Designing a minibinder for a Rieske protein

A tryptophan, set in a loop between a proline and a histidine, marks this site on a bacterial Rieske 2Fe-2S domain-containing protein. The binder facing it has 81 residues. All structures and binding effects here are predicted by computer, and none was measured in a laboratory.

Target sequence: MKASSDYSPGTSRPAGEYPVGQASDFSERQARVFVINGIEIGVYRRGSRFYAYRNTCPHQGGPVCEGMVLGKVEPNVEGDRTITGERFSEDLLHIVCPWHGYEYDLTTGRCVTDSRMRLRTHDVVQRGEELYVRA

Starting binder: QGPADKTKQLRFEKDGVPIEFMVFAFKQPNGKYKVNMYLSIDDGKLEKSNRSEDKEVSKEEADKIFKNAKKVALELAKELQ

Predicted structure:
């Protein structure tokens, strides 16, 4: 789901910071996408932290922040160290670009299969319950 | 494996439960396709990933999956439950 936030000139907010709502507006499995100065930026919540990425997959420009968030597939390791299959991690989340399926670590923006690719990162500033993206 | 030749993404609800489905098709040198599917039910409480480990399918079979993507997602959801 996309959300739009226009720049609001004439406010006392620091230059280059754009409001994106309150911390309680965000779930952990779907970005909210904002249009800031003509650029789409997706904002993710993970626990008490927030991550913002340009909605442009470095592969070929796909709308990466509109993709699924899935747990990392990990080997299922038993107490005796044997592997009995695979499971989805509850702690490590990946963003899956909807164009070609490239996956990115949610907290770092790095592509999991190609270390040369990473999502363009923007800072998120939190003041009380209010969130801002630096763009 | 390189970029997908065809992609579809769906978000919908069944009985008030959110379902998200992505499907990718990768054309192979022999003219067949590998089809990868990703399913998330209830915001990730149940997840299924069917990556390139499945056998290749004909173009016709791949096209049917994409044409009927919601039905495919629902059938896969039943298999998880």

At the start, binder Met22, Phe24 and Tyr38 rest on a largely nonpolar patch formed by target Met68, Leu70, Val96 and Pro98. Each round makes replacements in the working design, the best binder so far, and is compared with it.

What happens with p.Phe21Tyr + p.Tyr38Glu, on the binder's second and third strands? Computed binding goes down, and the starting binder remains the working design. Binder Phe21 only grazes target Met68, whereas Tyr38 lies against Met68 and Leu70. A carboxylate probably suits those greasy neighbours poorly, but the variant cannot be placed reliably, so its contacts are unknown.

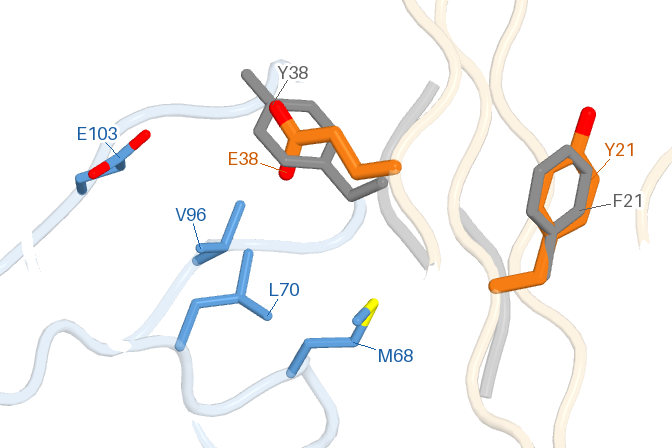
The p.Tyr38Glu + p.Phe21Tyr variant is laid onto the earlier pose near target Met68 and Leu70, with old side chains gray, new ones orange and target residues blue. The close-ups each come from a single predicted structure, whose polar contacts are dashed; a bond that most other predictions lack is treated as absent in the text.

How does p.Phe24Ile + p.Glu79Lys fare? It brings a predicted gain and becomes the working design. On the second strand, binder Phe24 touches target Val96, Pro98, His100 and Gly101, while the smaller isoleucine keeps only Pro98. Binder Phe26 now reaches target His100 and Tyr38 reaches Val96, so the sheet may settle differently. Helix position 79 has no lasting contact either way, and neither replacement can take sole credit.

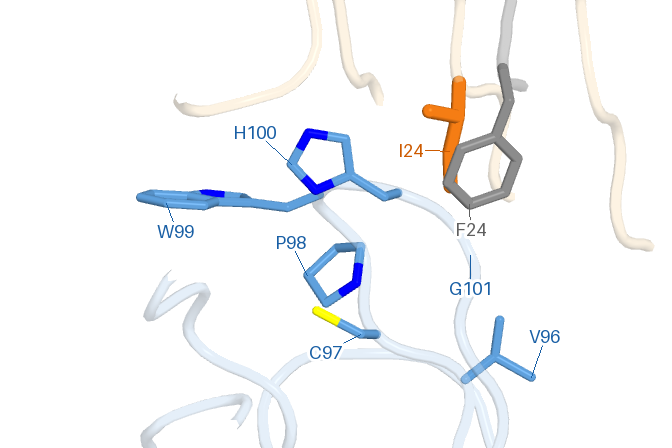
The p.Phe24Ile replacement is shown beside target Val96, Pro98, His100 and Gly101.

What comes of p.Tyr38Phe + p.Glu47Met? The pair is predicted to be harmless but no improvement, and it is not kept. Binder Phe38 holds the tyrosine's contacts and adds target Gly101. In a binder loop, Met47 gives up the glutamate's salt bridge to target Arg29 and its packing on Leu70 and Phe88. The two effects may cancel.

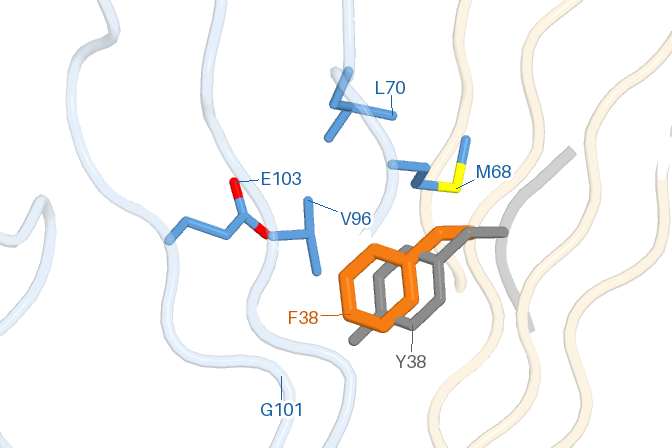
The p.Tyr38Phe replacement is shown with target Met68, Leu70, Val96 and Gly101.

What does p.Glu20Tyr + p.Tyr38Glu do? Computed binding falls sharply, and the pair is dropped. Binder Glu20, on the second strand, rests on target Met68, and Tyr38 covers Met68, Leu70 and Val96. No dependable pose emerges for the variant. Both losing rounds so far put glutamate at 38, which suggests that an acid there is the trouble.

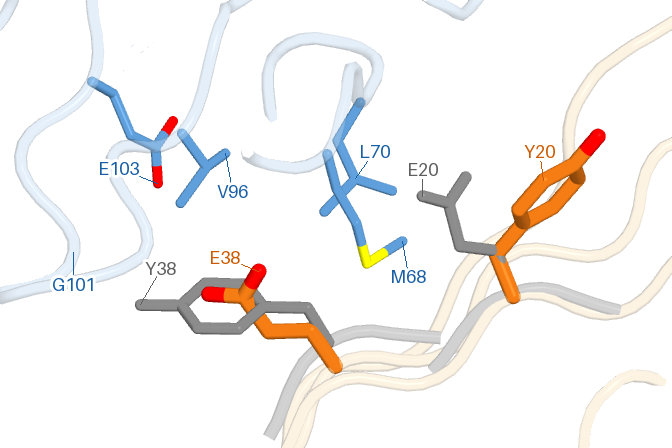
The p.Tyr38Glu + p.Glu20Tyr variant is laid onto the earlier pose near target Met68, Leu70 and Val96.

How does the binder respond to p.Arg11Glu + p.Glu20Lys + p.Met22Arg? The predicted loss is large, and all three are discarded. Two charges are reversed: at binder 11, on the first strand near target Glu66, and at 20, beside target Met68. The third replacement puts a charge where binder Met22 sits on target Met68, Val96 and Pro98. Burying arginine there is probably costly, though the variant's pose is too uncertain to tell.

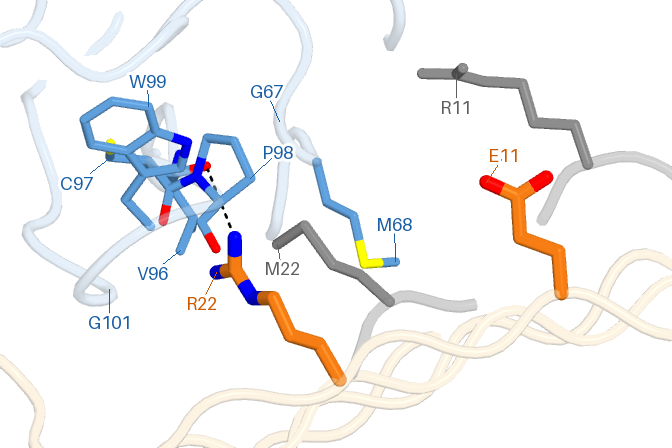
The p.Met22Arg + p.Arg11Glu replacements are shown near target Gly67, Met68, Val96 and Pro98.

What follows from p.Gln1Ser + p.Gln9Ser + p.Met22Tyr? The set is predicted to be very harmful and is left behind. Both binder glutamines touch the target only lightly, so suspicion falls on position 22. A rigid tyrosine may not fit where methionine bends against target Met68, Val96 and Pro98. Without a trustworthy pose, this remains an inference.

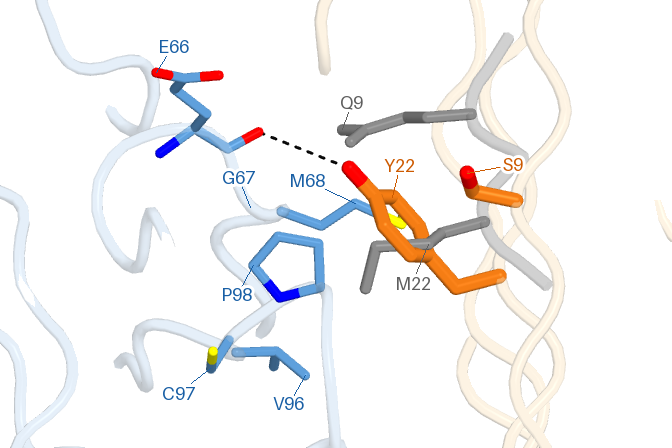
The p.Met22Tyr + p.Gln9Ser replacements are shown near target Glu66, Met68, Val96 and Pro98.

Where does p.Thr7Asp + p.Phe21Leu + p.Ile24Val lead? Computed binding drops steeply, so the working design stands. Binder Thr7, on the first strand, hydrogen-bonds to the backbone of target Pro98, and both it and Ile24 press on that proline. Aspartate lacks threonine's hydroxyl donor and valine has less reach than isoleucine, while Phe21 is marginal to the interface. The variant finds no convincing pose, leaving the cause open.

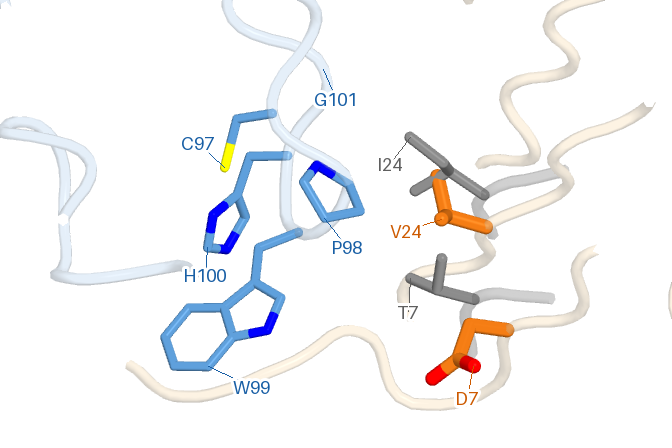
The p.Ile24Val + p.Thr7Asp replacements are shown by target Pro98, Trp99 and His100.

What is the effect of p.Gln9Glu + p.Ser40Glu? A large predicted loss rules the pair out. Binder Gln9 skims target Glu66, Gly67, Met68 and Pro98, and Ser40, on the third strand, skims Met68 and Leu70. The new acids may be unwelcome beside an existing acid and a nonpolar patch, although the model cannot place this variant with confidence.

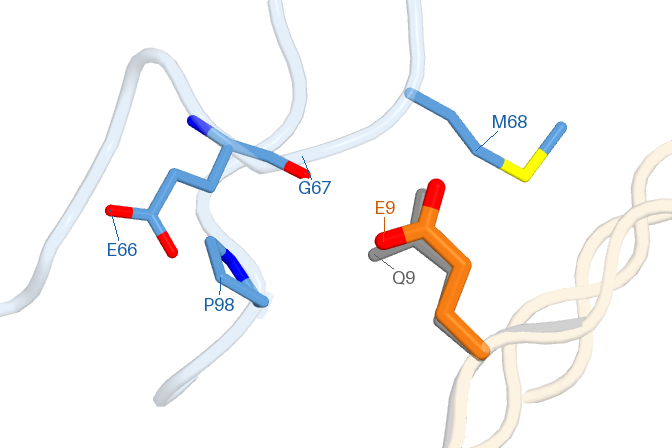
The p.Gln9Glu replacement is laid onto the earlier pose near target Glu66, Gly67, Met68 and Pro98.

What about p.Glu20Tyr + p.Asn50Tyr? Computed binding goes up, and both join the working design. Binder Tyr20 keeps target Met68 and adds Arg29. On the fourth strand, where Asn50 had no steady partner, Tyr50 lies against target Val77 and Glu78 and hydrogen-bonds to the latter. The rings plausibly widen the interface, even as binder Glu47 loses contacts. Tyr20 is evidently tolerated, which points again to Glu38 in the earlier pairing.

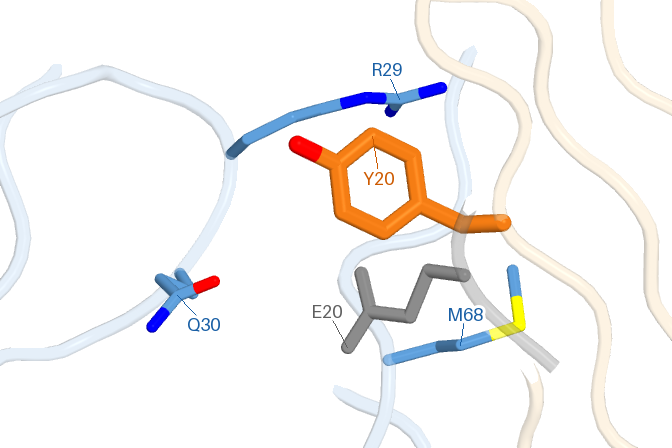
The p.Glu20Tyr replacement is shown with target Arg29, Gln30 and Met68.

How does p.Leu46Asn + p.Glu47Val, in a binder loop, turn out? It is predicted to be harmful and is set aside. Position 46 has no steady contact before or after, and 47 merely trades a brush with target Lys72 for one with Arg29. Further along, binder Ser49 loses its backbone bond to target Glu74, and Tyr50 leaves Val77. The loop may help position the fourth strand.

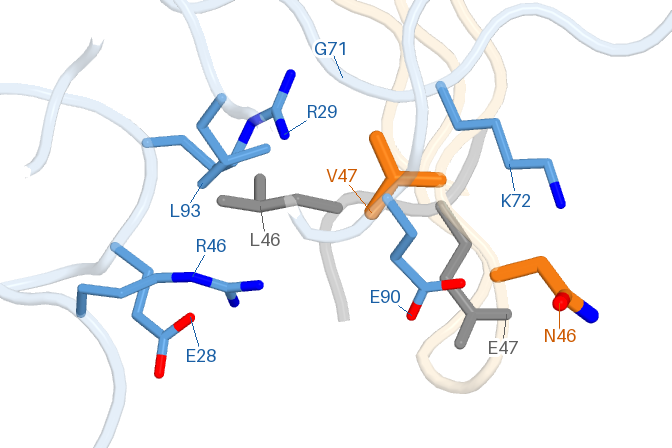
The p.Glu47Val + p.Leu46Asn replacements are shown near target Arg29, Lys72 and Glu90.

What results from p.Ile41Trp + p.Leu46Asp? The result is a predicted loss, and neither is kept. Binder Trp41, on the third strand, finds no lasting partner, like the isoleucine before it. Asp46 comes close to target Glu90, where like charges probably repel. Binder Tyr20 also slips off target Met68, and Asp42 off Arg29.

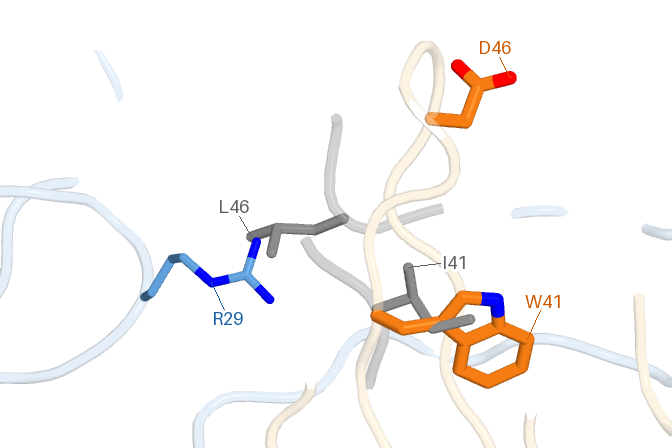
The p.Leu46Asp + p.Ile41Trp replacements are shown near target Arg29, with the old binder laid onto the new pose.

What does p.Met22Leu + p.Met37Lys + p.Tyr38Phe bring? The trio is predicted to be helpful and becomes the working design. Binder Leu22 keeps target Met68, Val96 and Pro98, and Phe38 again adds Gly101, while position 37 stays clear of the target. Binder Gln9 gains a hydrogen bond to the backbone of target Met68. A less flexible side chain at 22 and a ring without a hydroxyl may suit the patch, but their shares cannot be separated.

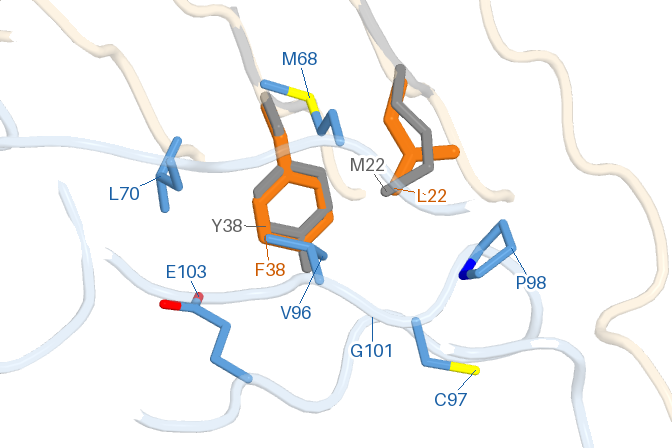
The p.Tyr38Phe + p.Met22Leu replacements are shown with target Met68, Leu70, Val96, Pro98 and Gly101.

What happens with p.Gly2Val + p.Tyr50Phe? Computed binding declines, and the pair is dropped. Binder Phe50 still lies on target Val77 and Glu78 but has no hydroxyl to bond with the glutamate. In the binder's N-terminal loop, Val2 keeps glycine's backbone bond to target His100 and loses the one to Gln60. Either missing bond could matter.

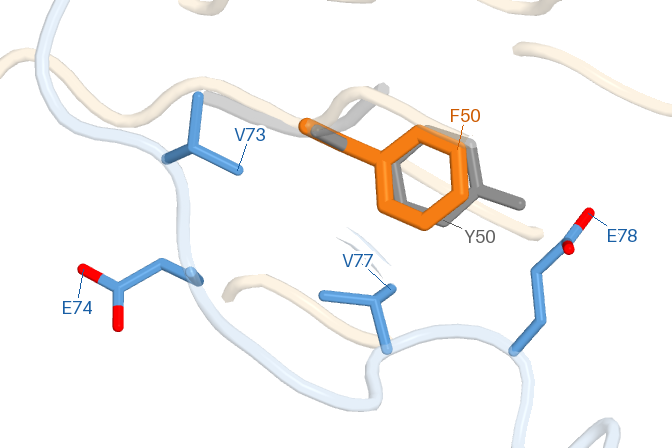
The p.Tyr50Phe replacement is shown beside target Val77 and Glu78.

How does p.Gln1Glu + p.Phe38Lys fare? Computed binding is about level, so the working design stays. Binder Lys38 gives up target Met68 but keeps Leu70, Val96 and Gly101, bonds to the Gly101 backbone and forms a salt bridge with Glu103. Binder Glu1 adds a hydrogen bond to target Gln60, and the pose shifts. Lysine's long stem and positive tip seem to offer what glutamate at 38 could not.

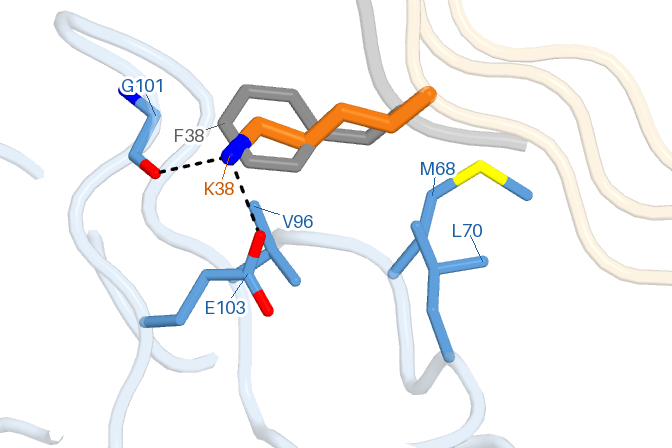
The p.Phe38Lys replacement is shown with target Leu70, Val96, Gly101 and Glu103.

What comes of p.Gly2His + p.Lys79Ile? The predicted loss is large, and both are discarded. Binder Lys79 by now touches target Val77 and pairs with Glu78, and isoleucine does neither. Binder His2, like valine before it, loses the backbone bond to target Gln60, and Ala4 loses its bond to Trp99. The loop may need glycine's flexibility, though the missing salt bridge could also contribute.

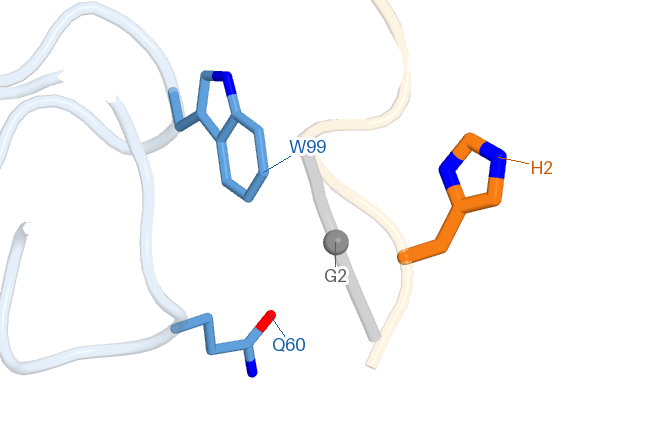
The p.Gly2His replacement is shown near target Gln60 and Trp99.

What does p.Phe38Met + p.Ser52Asn do? Computed binding goes far down, and the working design is unchanged. Binder Met38 holds target Leu70 and Val96 but loses Met68 and Gly101, with none of lysine's compensating bonds. Position 52, on the fourth strand, has no steady contact either way. The binder's N-terminal loop also loses contacts with target Gln60, Trp99 and His100, suggesting a wider disturbance.

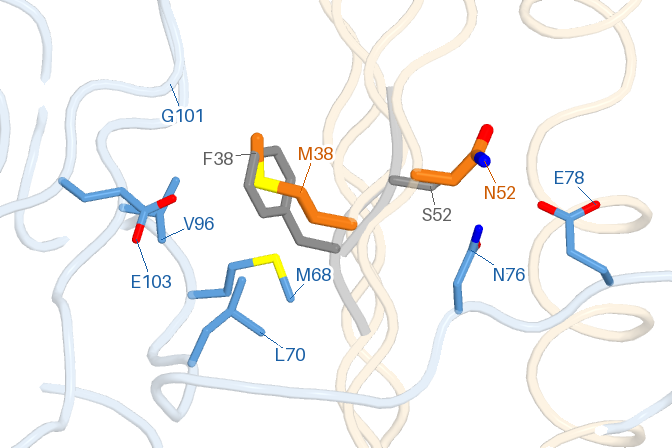
The p.Phe38Met + p.Ser52Asn replacements are shown with target Met68, Leu70, Val96 and Gly101.

Where does p.Phe38Tyr + p.Leu39Arg + p.Arg51Glu lead? It is predicted to be very harmful and is not kept. Binder Arg51, on the fourth strand, lies on target Val73 and Phe88 and pairs with Glu103, which a glutamate would probably repel. Binder Leu39 only grazes the target, but arginine there might upset the fold. Tyr38 served in earlier designs and is the least likely cause, though no reliable pose is available.

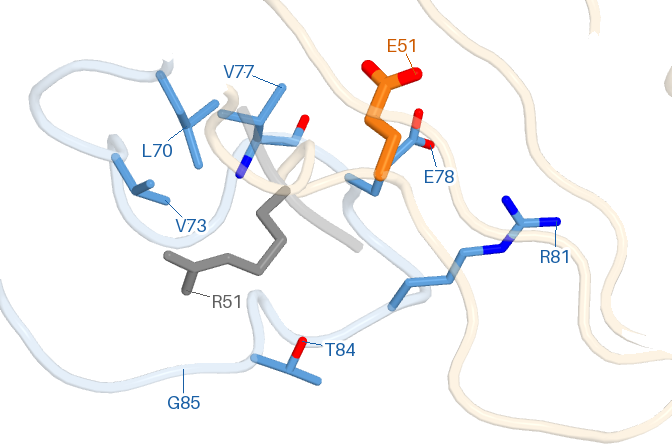
The p.Arg51Glu replacement is laid onto the earlier pose near target Leu70, Val73 and Glu78.

What is the effect of p.Leu39Ile + p.Lys48Gln + p.Asp54Asn? Computed binding goes down, and the set is dropped. Binder Ile39 grazes target Met68 and Leu70 just as leucine does, and position 54 stays out of contact. Gln48 loses lysine's light touch on target Glu74, perhaps along with some charge attraction. The binder's helix also lets go of target Glu74 and Glu78.

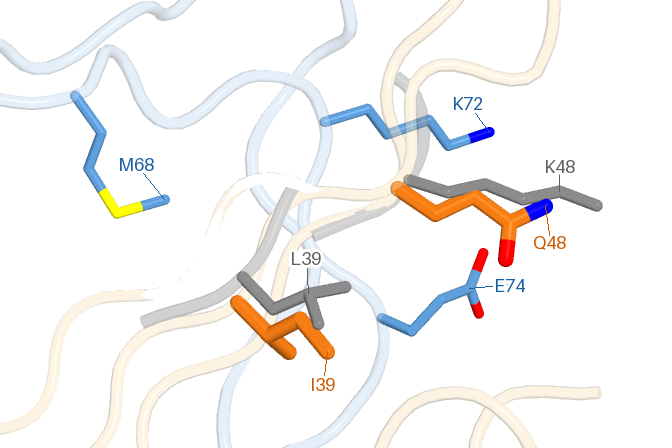
The p.Lys48Gln + p.Leu39Ile replacements are shown near target Met68, Lys72 and Glu74.

How does p.Phe26Tyr + p.Leu39Ile turn out? It gives a predicted loss and is set aside. Either ring at binder 26, on the second strand, rests on target His100, and Ile39 again makes only glancing contact. Binder Tyr20 loses target Met68 and Arg51 loses Val73, but the replaced residues' own contacts do not explain the result.

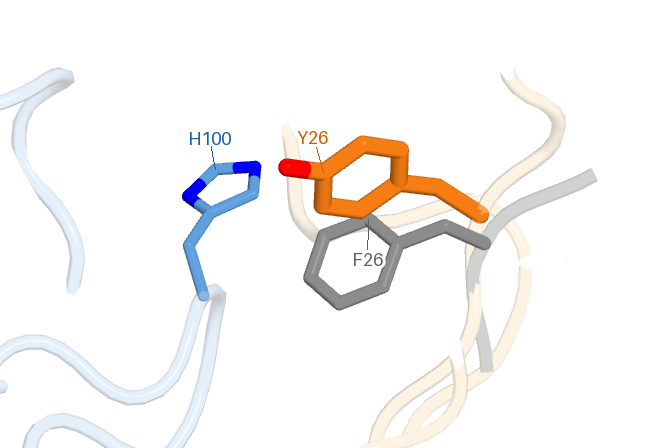
The p.Phe26Tyr replacement is shown beside target His100.

The best design overall carries p.Glu20Tyr + p.Met22Leu + p.Phe24Ile + p.Met37Lys + p.Tyr38Phe + p.Asn50Tyr + p.Glu79Lys. Its computed binding is far better than the starting binder's, and its interface is modelled with confidence.

Final binder: QGPADKTKQLRFEKDGVPIYFLVIAFKQPNGKYKVNKFLSIDDGKLEKSYRSEDKEVSKEEADKIFKNAKKVALELAKKLQ

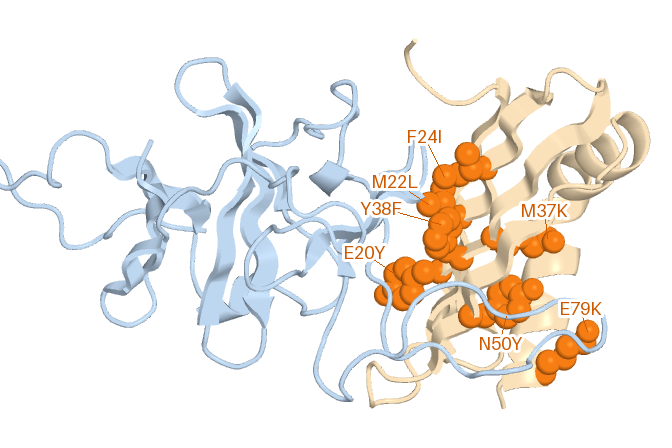
The whole final complex shows the target in pale blue and the binder in pale orange, with side chains that differ from the start as orange spheres.

For this target, the predictions favor a nonpolar centre: leucine at binder 22 and phenylalanine at 38 over target Met68, Leu70, Val96 and Pro98, with Ile24 and Phe26 along the Trp99–His100 loop. Around it they favor binder Tyr20 against target Arg29 and Met68, Tyr50 and Lys79 at Glu78, and Arg51 at Glu103. They also favor keeping binder Gly2, Thr7, Gln9 and Ser49, which hydrogen-bond to the target, largely to its backbone.

Since replacements came in groups, the warnings are inferences. The predictions argue against glutamate or methionine at binder 38, arginine or tyrosine at 22, a side chain at 2, and new acids near target Glu66, Glu90 or Glu103.